# Designing a Minibinder for the Required for Excision 1-B Domain Containing Protein

A phenylalanine ring, with binder side chains gathered around it, marks a largely helical site on the target, the Required for excision 1-B domain containing protein. The structures and effects described here are model predictions, unverified by measurement.

Target: MSSPDVKSLVRRFYVLQAERVEAYKLFEEGHEAYLRTGPHYDFGHYRQLVHEITKAFCAISNEILEVKERLHRDFDRPDLSEHIEKLQRREKQKLELTAKLQLAKQSVQDHPDDEGCHEKVREIKQDIIKNKEALSEILQDFKYDSEEPE

Starting minibinder (83 residues): MSEEERERRRIEEFVRSEEFRELVEEVRRRLREGEIEEDELVDEAFELFEKVKGRFSKPHRAILLLFIIFRIYFGLDPRRLFE

Backbone model:
């Protein structure tokens, strides 16, 4: 049975994950809007979005690391802390892949007859699918261990 | 080589350059010495972007911005974005 303070940290973690998912949605929507302004790309709104989204990702990541540390240090749950550490590595990869996809999508729009550009987009999308599967497995393990009786 | 391909190569050369490394290290030095706080790193990355963006055409500035953000704030090798 989890202590009330462990349950509170787990709940906080899920809130932070939901905020991160929403930040990714906003980032993707903003990039799509930016691409629609091509070939005279209106960088100004996209730049402001990147600024706000990056601050959000940083704040979210810092709070998640606080939860990770407290689970280990204060409540002797290195199992939960390790799941969060694995999650953070995969979330960094997700952000890198998201940026790669945005760059590749602009290349497709700029060179629509270049099959190499289209192939690059498909390749990155496959990498994103693999990363999402790994994230899902980590979250499933975290959920199971967080609900396990002590 | 198309104009777009030449500009991408110029960005790659710049982010691998000694100049870029020195600019990034100056931001990191200021952080280490307390001249800036961690929550100011995004703003510092944007200041660096504004300093150098004029060297590159508007369609490629998104690429440059992401390189700078990833390098300064996330500490990631910008070459991974070209893989």
């Amino acid at each position: 049975m989890s202590s009330p303070d462990v349950k509170s940290l787990v709940r906080r973690f899920y809130v932070l994950q939901a905020e991160r998912v929403e930040a990714y949605k906003l980032f993707e929507e903003g990039h799509e809007a930016y691409l629609r302004t091509g070939p005279h790309y209106d960088f100004g709104h996209y730049r402001q979005l990147v600024h706000e989204i990056t601050k959000a990702f940083c704040a979210i990541s810092n709070e998640i690391l606080e939860v990770k540390e407290r689970l280990h240090r204060d409540f002797d749950r290195p199992d939960l802390s390790e799941h969060i550490e694995k999650l953070q590595r995969r979330e960094k990869q997700k952000l890198e892949l998201t940026a790669k996809l945005q760059l590749a999508k602009q290349s497709v729009q700029d060179h629509p007859d270049d099959e190499g550009c289209h192939e690059k987009v498909r390749e990155i999308k496959q990498d994103i699918i693999k990363n999402k599967e790994a994230l899902s497995e980590i979250l499933q393990d975290f959920k199971y261990d967080s609900e396990e009786p002590e | 080589m198309s104009e777009e391909e030449r500009e991408r190569r110029r960005i790659e050369e710049f982010v691998r350059s000694e100049e870029f490394r020195e600019l990034v290290e100056e931001v990191r030095r200021r952080l280490r010495e307390g001249e800036i706080e961690e929550d100011e790193l995004v703003d510092e990355a944007f200041e660096l972007f504004e300093k150098v963006k004029g060297r590159f055409s508007k369609p490629h500035r998104a690429i440059l911005l992401l390189f700078i953000i990833f390098r300064i704030y996330f500490g990631l090798d910008p070459r991974r974005l070209f893989e």

Each step mutates the current lead, the best binder so far.

## Step 1

Q: H60R replaces a histidine in binder helix 4 that has no steady target contact. Is the variant predicted to bind more or less avidly than the current lead?

A: Less avidly, so the lead stands. The model cannot place the variant reliably, and the contacts offer no explanation.

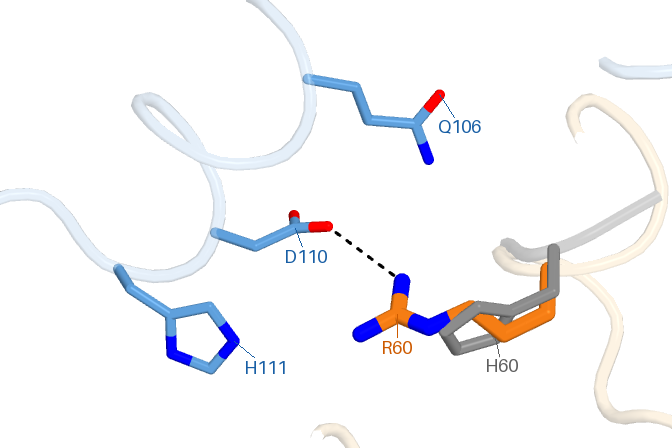
H60R near target Gln106, Asp110 and His111, with the old side chain gray, the new one orange and target residues blue. Only one of the repeated predictions is pictured each time, with dashes for its possible hydrogen bonds; the discussion ignores those that don't recur across predictions.

## Step 2

Q: L65I/L66V/E83S alters two helix 4 leucines and the binder's last residue. Leu65 rests on target Phe43, Arg47 and Val50, Leu66 grazes target residues including Val50 and Ala99, and the Glu83 backbone hydrogen-bonds to target Lys100 and Lys120. Is this a stronger predicted binder?

A: No, weaker, with no dependable pose. Beta-branched replacements may suit the helix poorly, but no mutation can be singled out.

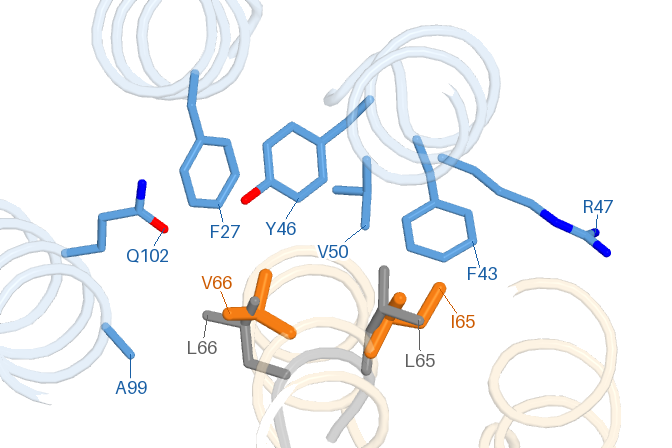
L65I/L66V with target residues including Phe43, Arg47, Val50 and Ala99.

## Step 3

Q: Suppose L23M/I69V/L76I is introduced. Binder Leu23, in helix 2, has no steady contact; Ile69, in helix 4, touches target Thr54; and loop residue Leu76 touches target Glu96. What happens to binding?

A: It is predicted to improve, and this becomes the current lead. Met23 stays clear, Val69 keeps its contact, and Ile76 adds target Lys92. Binder Leu66, Phe67 and Leu81 settle against target Val50, Leu103 and Glu96 respectively, while binder Asp43 loses its salt bridge to target Lys55. Closer packing may outweigh that loss, though the credit belongs to the set.

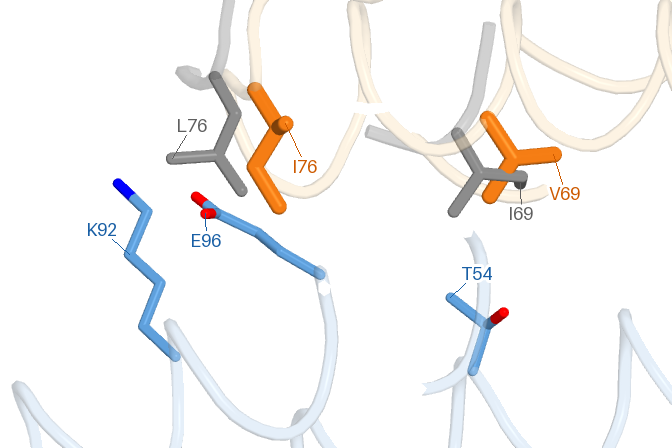
I69V/L76I with target Thr54, Lys92 and Glu96.

## Step 4

Q: Binder Phe49 (helix 3) touches target Phe43, Phe70 (helix 4) covers target Leu95 and Ala99, and Leu81 (helix 5) meets target Glu96 and Ala99. What is the impact of F49L/F70H/L81Q?

A: Computed binding strength drops sharply, and no reliable pose emerges. Polar groups may be unwelcome around target Ala99, although the mutations' effects cannot be separated.

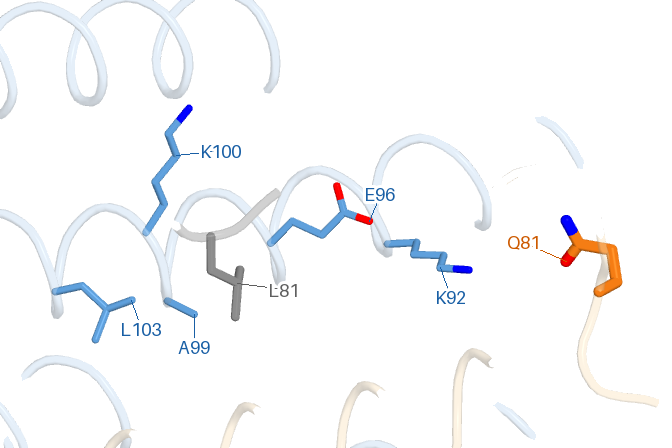
L81Q laid onto the earlier design's pose, with target residues including Glu96, Ala99 and Lys100.

## Step 5

Q: Binder Ile11, in helix 1, makes no lasting target contact. What would you expect from I11L?

A: Expect roughly unchanged binding, so the lead stays. Leu11 also sits clear. Binder Pro59 loses a backbone hydrogen bond to target Gln106, while binder Glu5 no longer lies near the like-charged target Asp114.

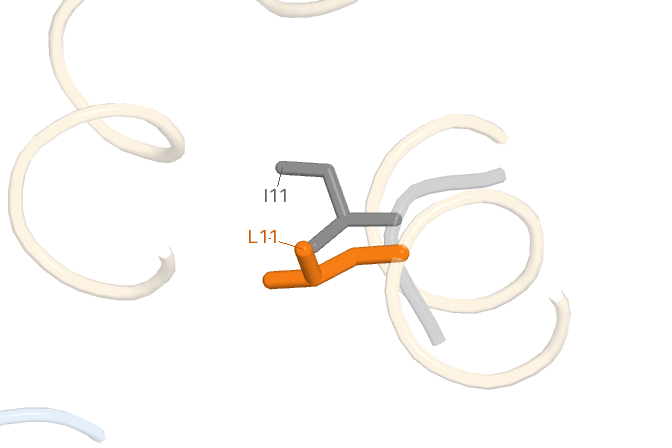
I11L, with no target residue close enough to draw.

## Step 6

Q: F49Y adds a hydroxyl to the binder ring that meets target Phe43. Is modelled binding more or less avid?

A: Less avid. Tyr49 still touches target Phe43, and binder Phe70 and Ile76 even gain contacts, so these do not explain the decline. The hydroxyl may be costly to shield from water.

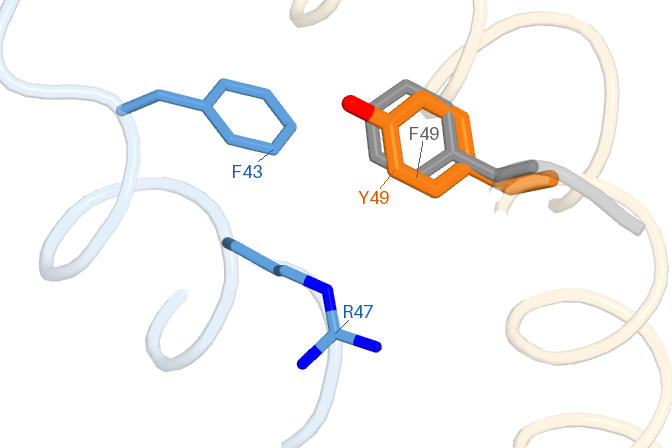
F49Y with target Phe43 and Arg47.

## Step 7

Q: L81K replaces the binder leucine lying against target Glu96 and Ala99. Is the variant a stronger predicted binder?

A: No, weaker. Lys81 holds no steady contact, despite the acid nearby. Binder Phe46, Phe70 and Ile76 each lose a contact, though Leu66 and Val69 gain some. The position seems to need nonpolar packing more than a complementary charge.

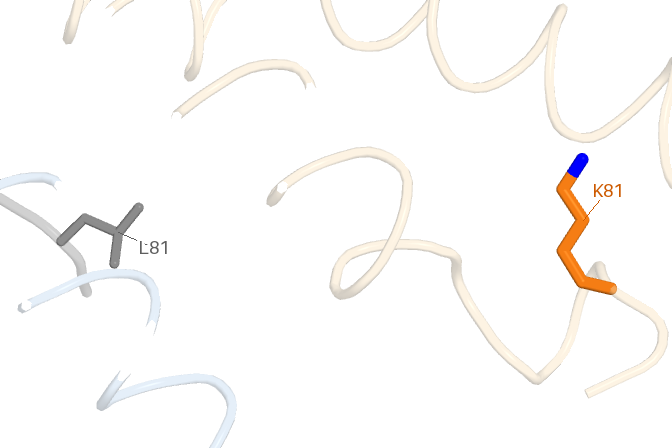
L81K, with the old binder laid onto the new pose and no target residue close enough to draw.

## Step 8

Q: Suppose F70G/F74K/L81F is introduced. Binder Phe70 covers target Leu95 and Ala99, Phe74 in the same helix meets target Thr54, Phe57 and Leu95, and Leu81 touches target Glu96 and Ala99. What happens?

A: Binding is predicted to weaken greatly, with no trustworthy pose. Removing both rings plausibly strips the hydrophobic cover from target Leu95, but the bulkier Phe81 could also contribute.

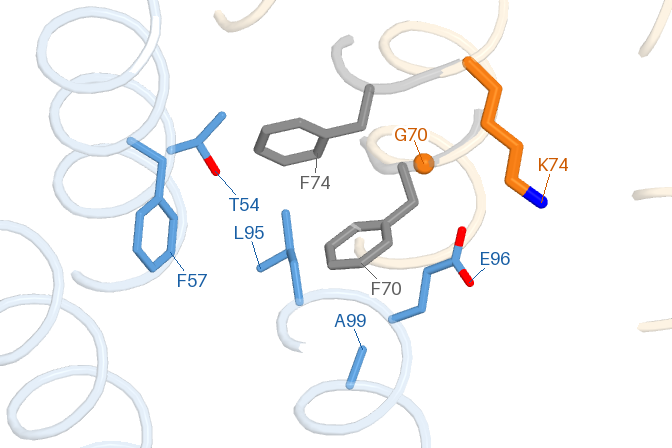
F70G/F74K laid onto the earlier design's pose, with target residues including Phe57, Leu95 and Ala99.

## Step 9

Q: Binder Arg80, in helix 5, forms a salt bridge with target Glu96. What is the impact of R80Y?

A: Computed binding strength decreases. Tyr80 leans on the glutamate but cannot pair with its charge, which probably explains the decline. Nearby packing also shifts, with binder Leu81 trading target Glu96 for Lys100.

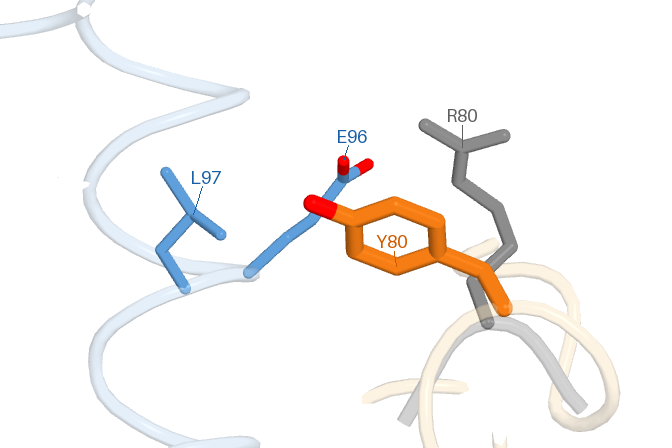
R80Y with target Glu96 and Leu97.

## Step 10

Q: Binder Val42, in helix 3, sits against target His51, Thr54 and Lys55. What would you expect from V42L?

A: Expect much stronger binding; this becomes the current lead. Leu42 touches the same residues, perhaps filling the space better and favoring the helix. Binder Leu66, Val69 and Ile76 gain target Ala99, Val50 and Leu95 respectively. Hydrogen bonds to target His51 and Gln106 disappear, as does binder Phe46's contact with target Val50.

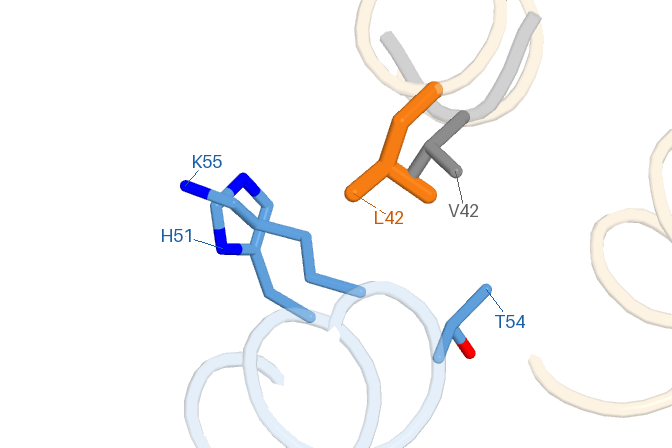
V42L with target His51, Thr54 and Lys55.

## Step 11

Q: I76N changes the binder loop residue now nestled against target Lys92, Leu95 and Glu96. Is predicted binding more or less avid?

A: Far less avid, and the model finds no convincing pose. Although two of those partners are charged, their carbon stems and the leucine probably form a greasy surface that suits an amide poorly.

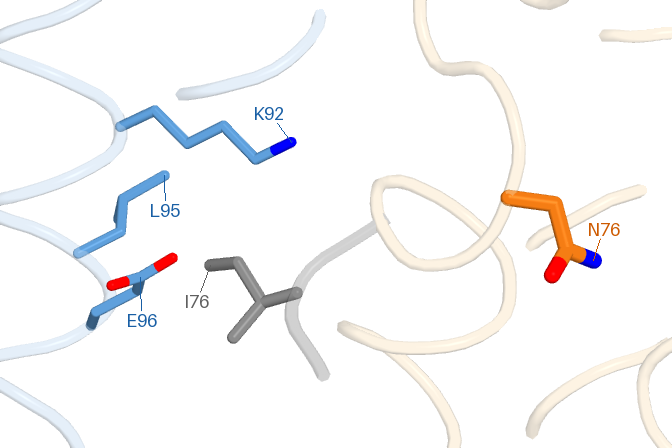
I76N laid onto the earlier design's pose, with target Lys92, Leu95 and Glu96.

## Step 12

Q: Binder Phe49 touches target Phe43, Phe70 meets target Phe27, Leu95 and Ala99, and Arg80 pairs with target Glu96. Is F49Y/F70I/R80L a stronger predicted binder?

A: No, much weaker, with no reliable placement. F49Y has already hurt alone, and leucine cannot form the salt bridge, so the loss cannot be pinned on F70I.

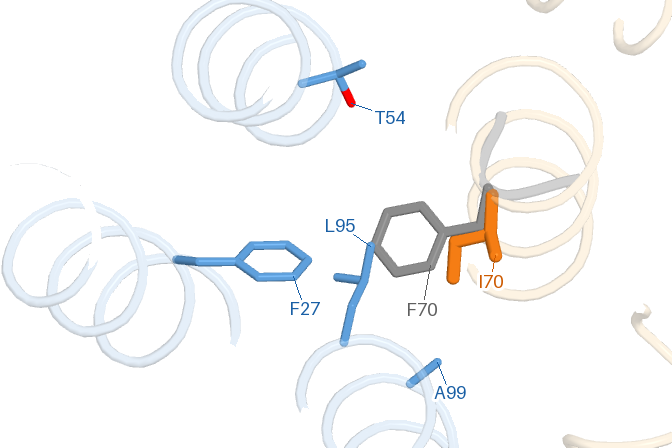
F70I with target Phe27, Thr54, Leu95 and Ala99.

## Step 13

Q: Suppose Y73A trims the tyrosine in binder helix 4 that lies against target Thr54 and Cys58. What happens to binding?

A: It is predicted to improve, giving a new current lead. Ala73 only brushes those residues, but binder Phe74 now reaches target Cys58, and Arg80 adds packing to its salt bridge. Binder Glu4 and Pro59 lose contacts with target Asp110 and Tyr41. The tyrosine may have been crowding its neighbor.

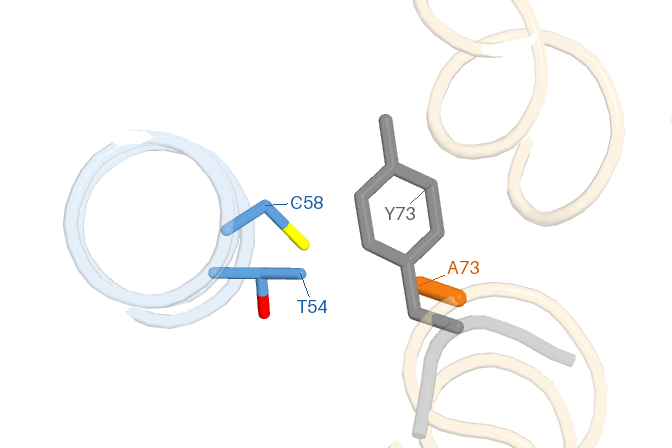
Y73A with target Thr54 and Cys58.

## Step 14

Q: Binder Glu4, near the start of helix 1, just grazes target Asp110. What is the impact of E4P?

A: Computed binding strength is about the same, and the lead stays. Pro4 rests on target Asp110 and binder Pro59 regains target Tyr41, but these peripheral contacts appear to matter little.

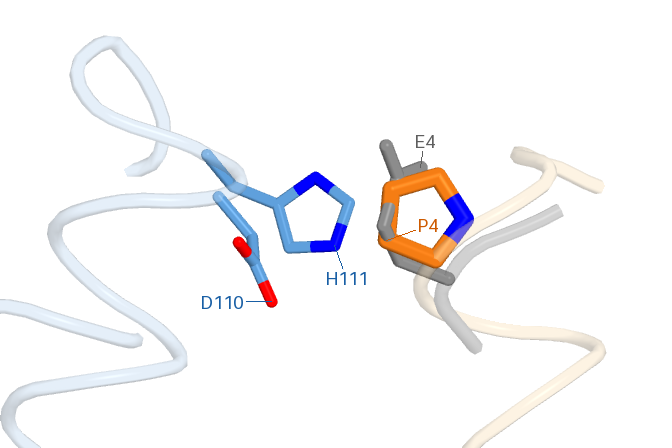
E4P with target Asp110 and His111.

## Step 15

Q: Binder His60 still has no steady target contact. What would you expect from H60R on the current lead?

A: Expect much weaker binding, even though Arg60 forms a salt bridge with target Asp110. The contacts do not explain this, but it agrees in direction with step 1.

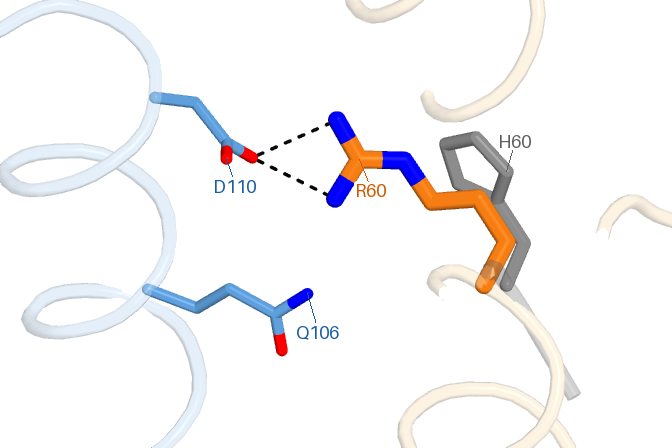
H60R with target Gln106 and Asp110.

## Step 16

Q: Binder Arg80 both touches target Glu96 and pairs with its charge. Is R80K predicted to bind more or less avidly?

A: About equally avidly, so the lead stands. Lys80 loses the packing but keeps the salt bridge. Together with step 9, this suggests that the positive charge is what counts.

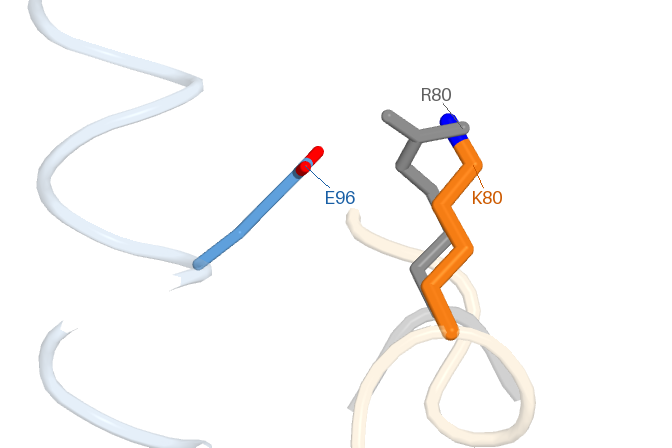
R80K with target Glu96.

## What the Target Wants

The best design comes from step 13 and carries L23M/V42L/I69V/Y73A/L76I. Its modelled interface is confident, and its predicted binding is far better than the starting design's.

Final binder: MSEEERERRRIEEFVRSEEFREMVEEVRRRLREGEIEEDELLDEAFELFEKVKGRFSKPHRAILLLFIVFRIAFGIDPRRLFE

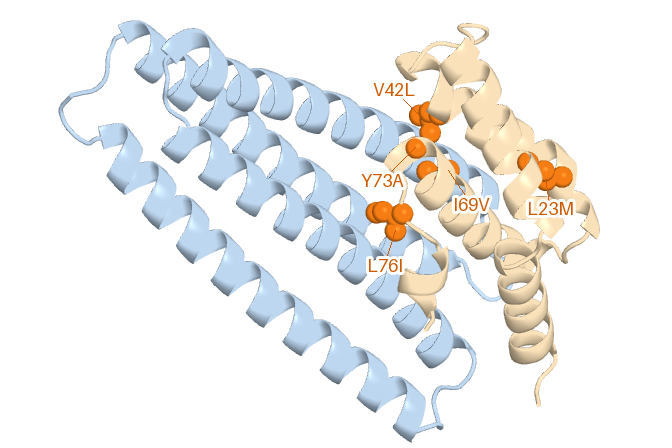
The final complex, with the target pale blue, the binder pale orange and side chains that differ from the start as orange spheres.

The predictions favor a mostly hydrophobic face centered on binder helix 4. Binder Ala62, Leu65 and Val69 run along target Phe43, Val50 and Thr54, while Ile63 and Phe67 meet target Leu103. Binder Phe70 and Phe74 cover target Leu95, though both are varied only in combinations.

Around that core, the model prefers binder leucine at 42 against target His51, Thr54 and Lys55, phenylalanine at 49 against target Phe43, and a small side chain at 73. Binder positions 76 and 81 favor aliphatic residues, and 80 favors arginine or lysine opposite target Glu96. Binder Glu50 pairs with target Arg47 and binder Arg8 hydrogen-bonds to target Ser107, but neither is tested.

The predictions argue against binder tyrosine at 49 or 80, asparagine at 76, lysine at 81, and arginine at 60, even when it gains a salt bridge.